Student: The target is Gp136, with this sequence: MSKEIGKQAIVTDHGSRRIKDRLGLSKKIADKVSQKALENGVSHSETKGSFKKYIDALYLKHKKANNIKIYHRKIYLFRNEVLITVLNLPNKYSVVADKLQRIKNQEKEKTKESQ

The starting minibinder is: SARKKAKKENFDYLNAFYDKSESMSADEFRREAKKLIRDLKRLARKKYGVSAKELKEDFEYMKPLLEIMLEDKQ

Predicted starting complex, target first:
């Protein structure tokens, strides 16, 4: 389990409006999916190669973001626990993102079983 | 445009579905989520003349959101 498990994702009114405009999601859904992404999402440090370079470019473009998570083919840009925005994951990274998510899920299951 | 209107209404239904789904079991959720997707495709075609192919990306990413919603029911 990561240190983010005890932290609550925060969706501000401004962030909620941006997410609704871009994705059509209510604040309630945004709160739910951002919390799951914060807790369980693949982090930048877990990515490699061209995927990592893509995330590097996102950090350069979105300088307020310091905590990017990839979860269920979406990219969640956080500053700490505050959601800034949600982007679509380009299709060419879907397979590698799914693989990394499965690895992360398996490691969480093993840690939970050994406790 | 018709595509934008269809997208907006489809996501309005997704938002309403989430509220209704709070009382559903996991098995009910799975059945109703499949029905939702089918109904939204029909709605877009019938009301807006927009094919499911035109909204393919929206449906491909809506399904994972439904799976996230299901996680807390299991």
């Amino acid at each position: 389990m990561s240190k983010e498990i005890g932290k609550q994702a925060i969706v501000t009114d401004h962030g909620s409006r941006r997410i609704k405009d871009r994705l059509g999601l209510s604040k309630k859904i945004a709160d739910k999916v951002s919390q799951k992404a914060l807790e369980n999402g693949v982090s930048h440090s877990e990515t490699k190669g061209s995927f990592k370079k893509y995330i590097d470019a996102l950090y350069l473009k979105h300088k307020k973001a310091n905590n990017i998570k990839i979860y269920h083919r979406k990219i969640y840009l956080f500053r700490n626990e505050v959601l800034i925005t949600v982007l679509n994951l380009p299709n060419k990274y879907s397979v590698v993102a799914d693989k990394l998510q499965r690895i992360k899920n398996q490691e969480k299951e093993k840690t939970k079983e050994s406790q | 445009s018709a595509r934008k209107k269809a997208k907006k209404e489809n996501f309005d239904y997704l938002n309403a579905f989430y509220d209704k789904s709070e009382s559903m079991s996991a098995d009910e959720f799975r059945r109703e989520a499949k029905k939702l997707i089918r109904d939204l495709k029909r709605l877009a075609r019938k009301k807006y003349g927009v094919s499911a192919k035109e909204l393919k990306e929206d449906f491909e990413y809506m399904k994972p959101l439904l799976e996230i919603m299901l996680e807390d029911k299991q």

Tutor: All structures and binding outcomes here are computed predictions, and none has been measured.

Student: What happens with the binder swaps Phe11Ser, Leu14Met and Asn15Leu in helix 1? Phe11 lies against the target's Gly24 and Leu25, Leu14 grazes Leu25 and Ile29, and Asn15 hydrogen-bonds to the backbone of Gly24 and Ser26.

Tutor: The mutant ranks far lower, with no reliable pose. Leucine's side chain cannot make Asn15's hydrogen bonds, a plausible cause, though the three swaps are not separated.

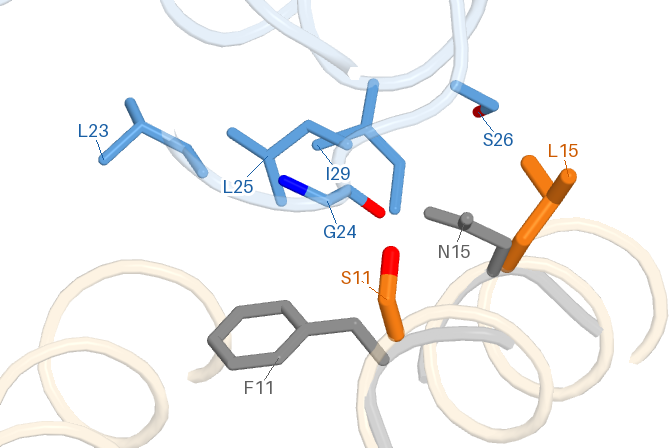
Asn15Leu and Phe11Ser overlaid on the earlier pose near target Gly24, Leu25 and Ser26, with old side chains gray, new ones orange and target residues blue. Only one of the repeated predictions is pictured each time, with dashes for its possible hydrogen bonds; only those that persist from model to model count as bonds in the text.

Student: And Pro64Gln with Leu65Gln, in helix 3? Pro64 touches the target's His72, and Leu65 its Leu25.

Tutor: Predicted affinity falls steeply, and the pose is uncertain. Glutamine may be too long at 64 or too polar at 65. The starting design remains our template, the best so far.

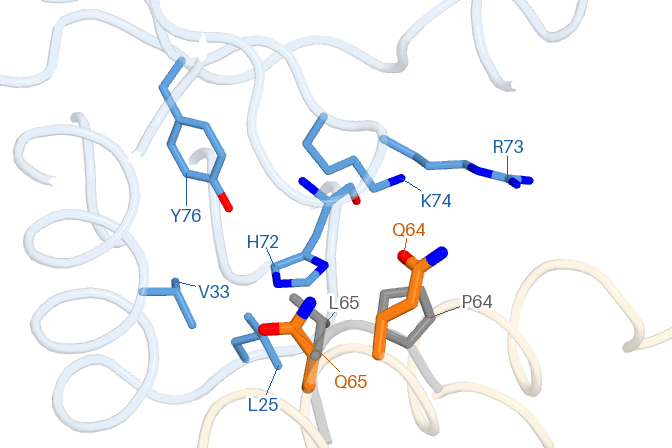
Leu65Gln and Pro64Gln near target Leu25, Val33 and His72.

Student: What about Phe11Ser with Pro64Ala, again changing the residues against the target's Gly24, Leu25 and His72?

Tutor: This ranks higher and becomes the template. Ser11 touches only Gly24, while Ala64 keeps the His72 contact. Alanine may suit the helix better than proline, but neither swap is isolated. Serine's acceptance here suggests that the first mutant suffered from its other swaps.

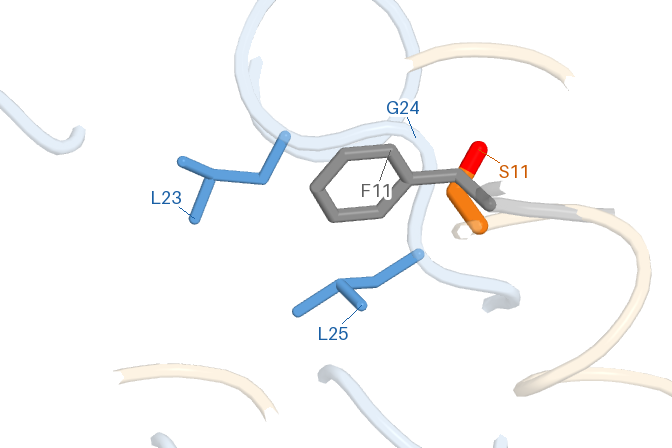
Phe11Ser beside target Leu23, Gly24 and Leu25.

Student: Next, Tyr61Phe and Met69Phe? Tyr61 rests on the target's His72 and Lys74 and hydrogen-bonds to Tyr76; Met69 touches Ile29.

Tutor: Predicted binding is essentially unchanged, so the template stays. Phe61 loses the hydrogen bond and meets Leu23, Leu25 and Lys74, while Phe69 reaches Ile29 and Lys32. The binder also gains a Ser11 hydrogen bond and an Asp72 salt bridge, so gains may offset losses.

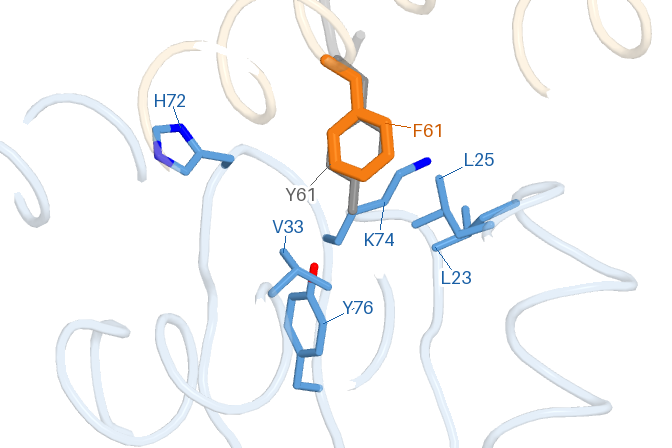
Tyr61Phe among target Leu23, Leu25, His72, Lys74 and Tyr76.

Student: How do Ser11Tyr, Glu54Lys and Ile68Asp fare? Ser11 touches the target's Gly24, Glu54 has no lasting contact, and Ile68 leans on Lys32, Lys36 and Tyr71.

Tutor: The predicted effect is positive, and all three enter the template. Tyr11 covers Gly24 and Leu25, Lys54 still makes no stable contact, and Asp68 hydrogen-bonds to Tyr71 and His72. Elsewhere, binder Tyr18 reaches Lys32 and binder Asp72 pairs with Lys36. An acid plausibly suits this lysine-rich patch, but the credit cannot be divided.

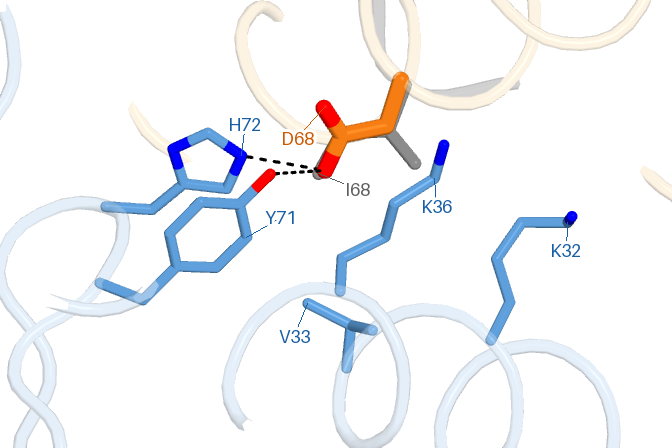
Ile68Asp near target Lys36, Tyr71 and His72.

Student: Consider Lys7Arg, Leu65Tyr and Asp72Asn. Lys7 brushes the target's Arg22, Leu65 sits on Leu25 and Val33, and Asp72 forms salt bridges with Lys32 and Lys36.

Tutor: They are expected to hurt badly, and no dependable pose emerges. Asparagine lacks the charge for those bridges, and tyrosine may crowd the hydrophobic patch. Any of the three could contribute.

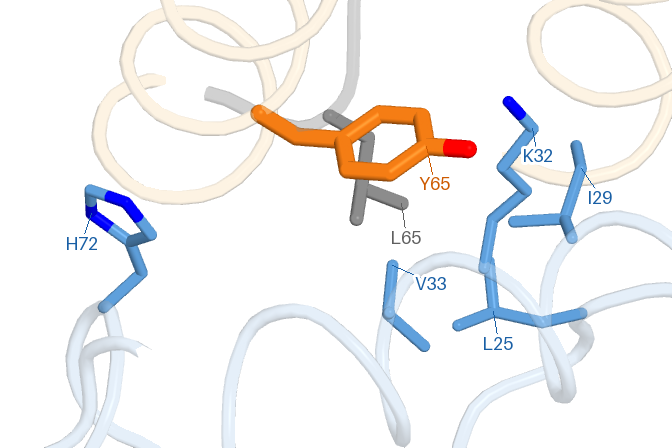
Leu65Tyr near target Leu25, Ile29 and Val33.

Student: What of Tyr61Leu alone? The tyrosine now contacts the target's Leu25, His72 and Lys74, and hydrogen-bonds to Tyr76.

Tutor: Predicted binding is greatly reduced, with no clear placement. Since the phenylalanine mutant held up without the hydroxyl, the flat ring is probably what leucine fails to replace.

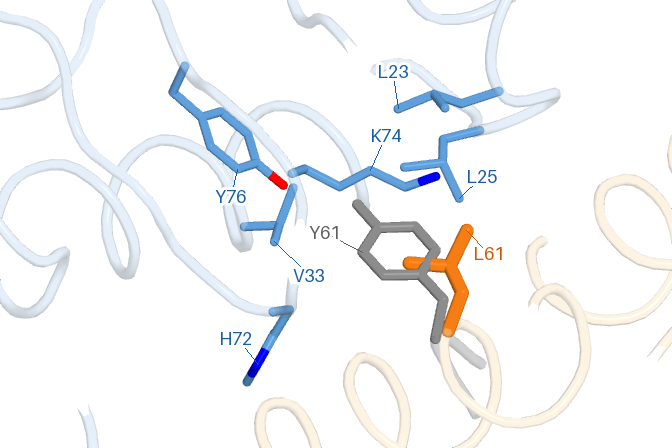
Tyr61Leu overlaid on the earlier pose, near target Leu25, His72, Lys74 and Tyr76.

Student: And Tyr61Trp, against those same target residues?

Tutor: It also ranks far lower, without a trustworthy pose. Being aromatic is apparently not enough: the site seems to fit a single six-membered ring, and tryptophan is bulkier.

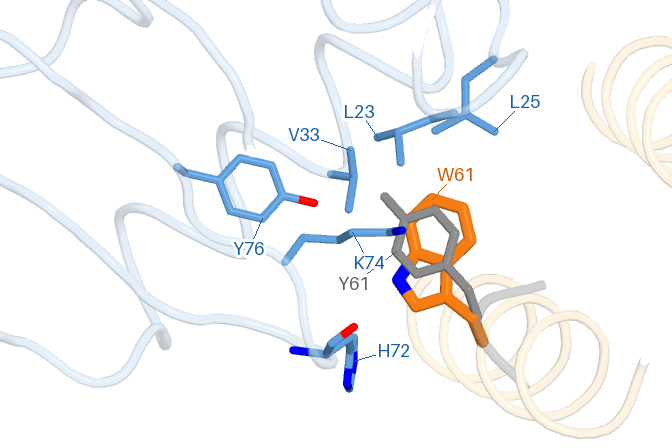
Tyr61Trp near target Leu25, His72, Lys74 and Tyr76.

Student: What does Ala64Ile do, where alanine touches the target's His72?

Tutor: The predicted effect is strongly negative, and the binder's position is unresolved. A branched side chain may not fit where the helix passes so near His72, in keeping with the earlier glutamine mutant.

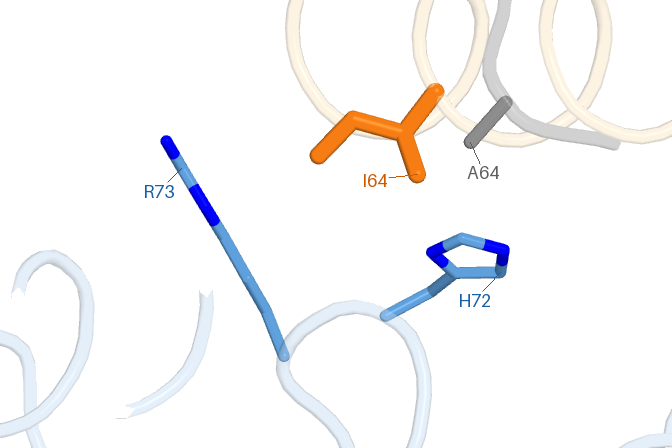
Ala64Ile beside target His72 and Arg73.

Student: How about Asn15Asp? The asparagine hydrogen-bonds to the target's backbone at Gly24 and Ser26, and nestles against Leu25.

Tutor: Predicted affinity drops sharply, leaving no credible pose. Aspartate has nearly the same shape but cannot donate a side-chain hydrogen bond. This loop likely needs an amide, which both donates and accepts.

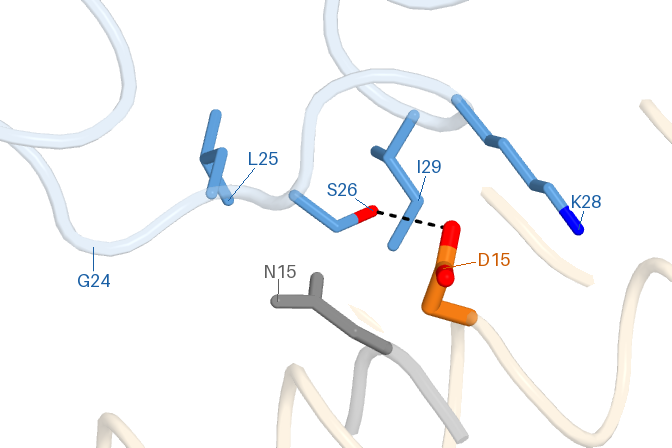
Asn15Asp at target Gly24, Leu25 and Ser26.

Student: And Glu22Met? In this template the glutamate only skims the target's Lys28.

Tutor: That mutant ranks far lower. Met22 makes no persistent contact. Losing a negative charge near Lys28 may matter, but so faint a contact doesn't explain the size of the drop.

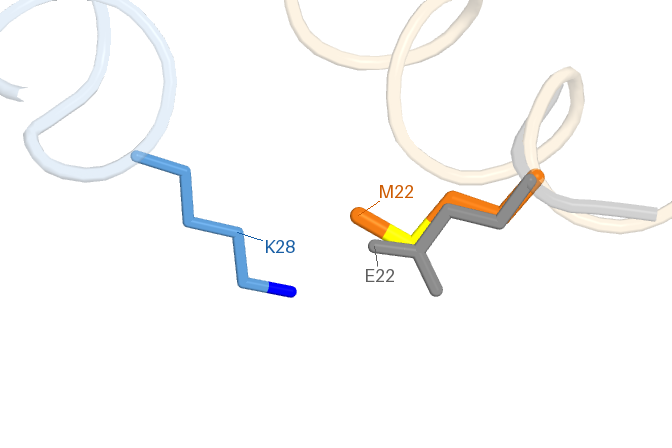
Glu22Met near target Lys28.

Student: What about Asn15Gln, changing the residue that bonds to the target's Gly24 and Ser26?

Tutor: It is expected to hurt greatly, and the pose is unreliable. The amide survives, but an extra methylene probably carries it past its backbone partners. Both length and chemistry seem to count.

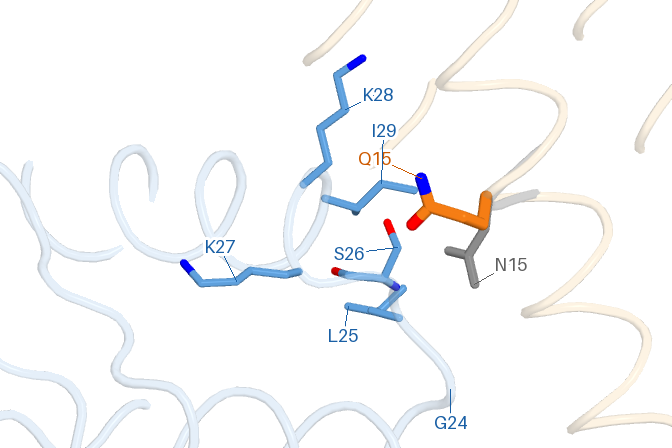
Asn15Gln overlaid on the earlier pose, near target Gly24, Leu25 and Ser26.

Student: Take Tyr18Lys, Ala64His and Glu71Trp. Tyr18 lies across the target's Lys28, Ile29 and Lys32, Ala64 meets His72, and Glu71 just reaches Lys36.

Tutor: Predicted binding is much reduced, with no settled pose. Lys18 would put a positive charge among lysines, His64 adds bulk in a seemingly tight spot, and Trp71 removes an acid. Their shares are unknown.

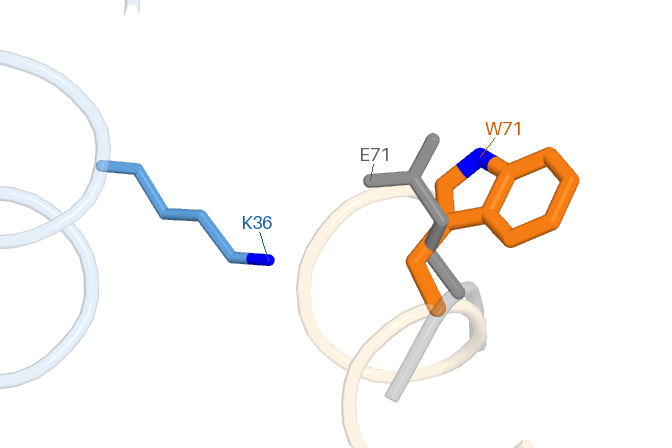
Glu71Trp overlaid on the earlier pose, beside target Lys36.

Student: And Tyr11Asn with Asp19Glu? Tyr11 covers the target's Gly24 and Leu25, and Asp19 forms a salt bridge with Lys28.

Tutor: The pair ranks lower. Glu19 keeps the bridge, and Asn11 hydrogen-bonds to Leu23's backbone but leaves Leu25. Binder Asn15 also loses its Gly24 hydrogen bond and its Leu25 contact. That looser hold on the loop may be the cost, whichever swap causes it.

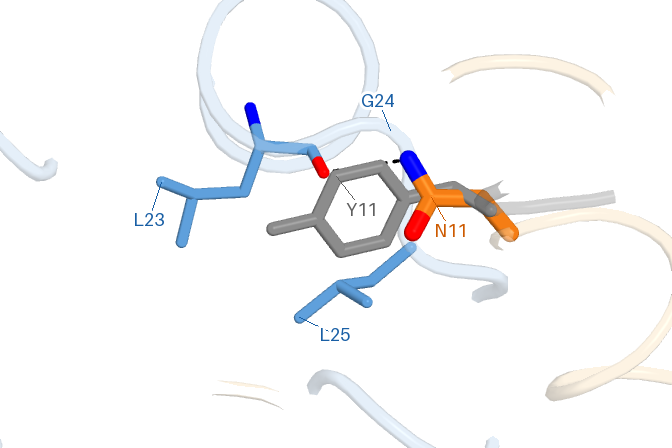
Tyr11Asn beside target Leu23, Gly24 and Leu25.

Student: What about Glu22Lys and Asp68Glu? Glu22 lightly touches the target's Lys28; Asp68 sits by Lys36 and hydrogen-bonds to Tyr71 and His72.

Tutor: Predicted affinity falls a long way, and the pose cannot be trusted. Lys22 might repel Lys28, and the longer Glu68 might overshoot its partners. Either or both could be responsible.

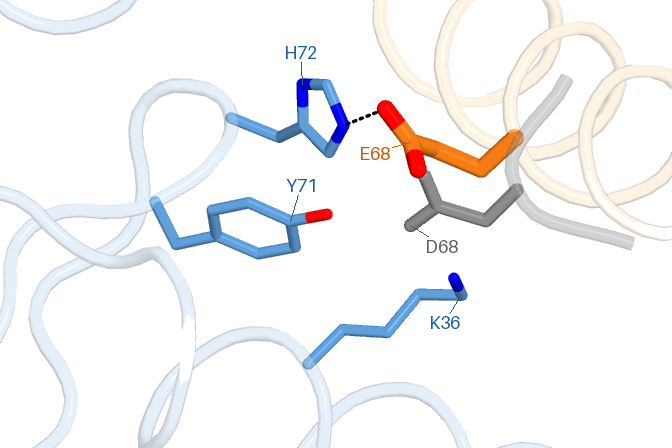
Asp68Glu near target Lys36, Tyr71 and His72.

Student: And Leu14Phe, where leucine touches the target's Ile29?

Tutor: Predicted binding is improved, making this the template. Phe14 spans both Leu25 and Ile29, and binder Asp12 gains a salt bridge with Lys20. The larger ring probably fills out the hydrophobic patch.

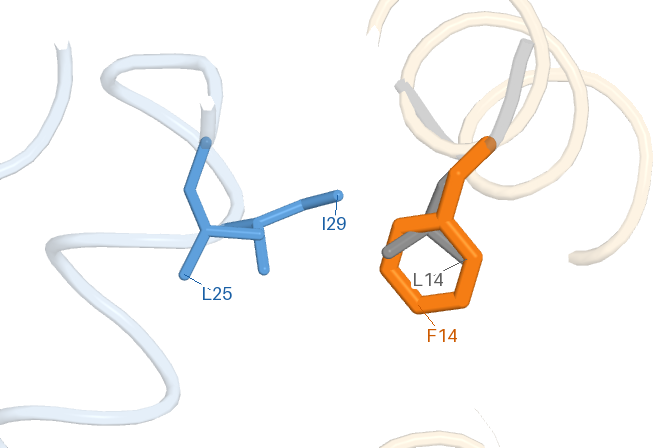
Leu14Phe against target Leu25 and Ile29.

Student: Which design is best overall?

Tutor: That one. It carries Phe11Tyr, Leu14Phe, Glu54Lys, Pro64Ala and Ile68Asp, and ranks far above the start, with a confidently predicted interface. Its sequence is: SARKKAKKENYDYFNAFYDKSESMSADEFRREAKKLIRDLKRLARKKYGVSAKKLKEDFEYMKALLEDMLEDKQ

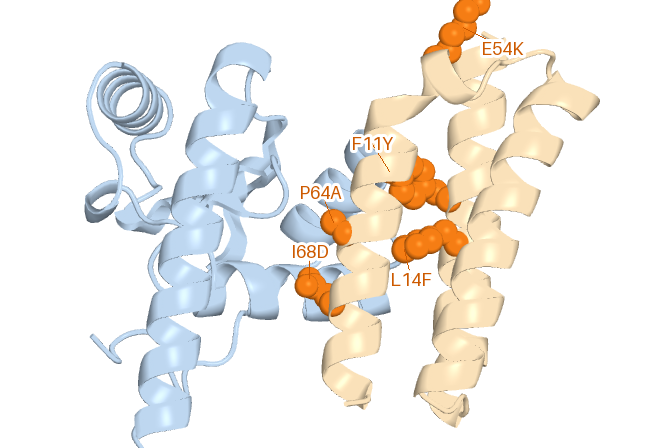
The final complex, with the target pale blue, the binder pale orange and side chains that differ from the start as orange spheres.

Student: So what does this target want from a binder?

Tutor: The predictions favor hydrophobic cover for the target's Leu25, Ile29 and Val33, supplied by binder Tyr11, Phe14, Tyr18, Leu65 and Met69. They favor asparagine at 15 for the loop backbone, a tyrosine-sized ring at 61, and a small residue at 64 against the target's His72.

Around that core they favor acids: binder Asp12 facing Lys20, Asp19 and Glu22 facing Lys28, Asp72 facing Lys32 and Lys36, and Asp68 hydrogen-bonding to Tyr71 and His72.

Single swaps argue against aspartate or glutamine at 15, leucine or tryptophan at 61, isoleucine at 64 and methionine at 22. Combined swaps argue, less firmly, against polar groups at 65, removing the charge at 72, and placing lysines opposite the target's own.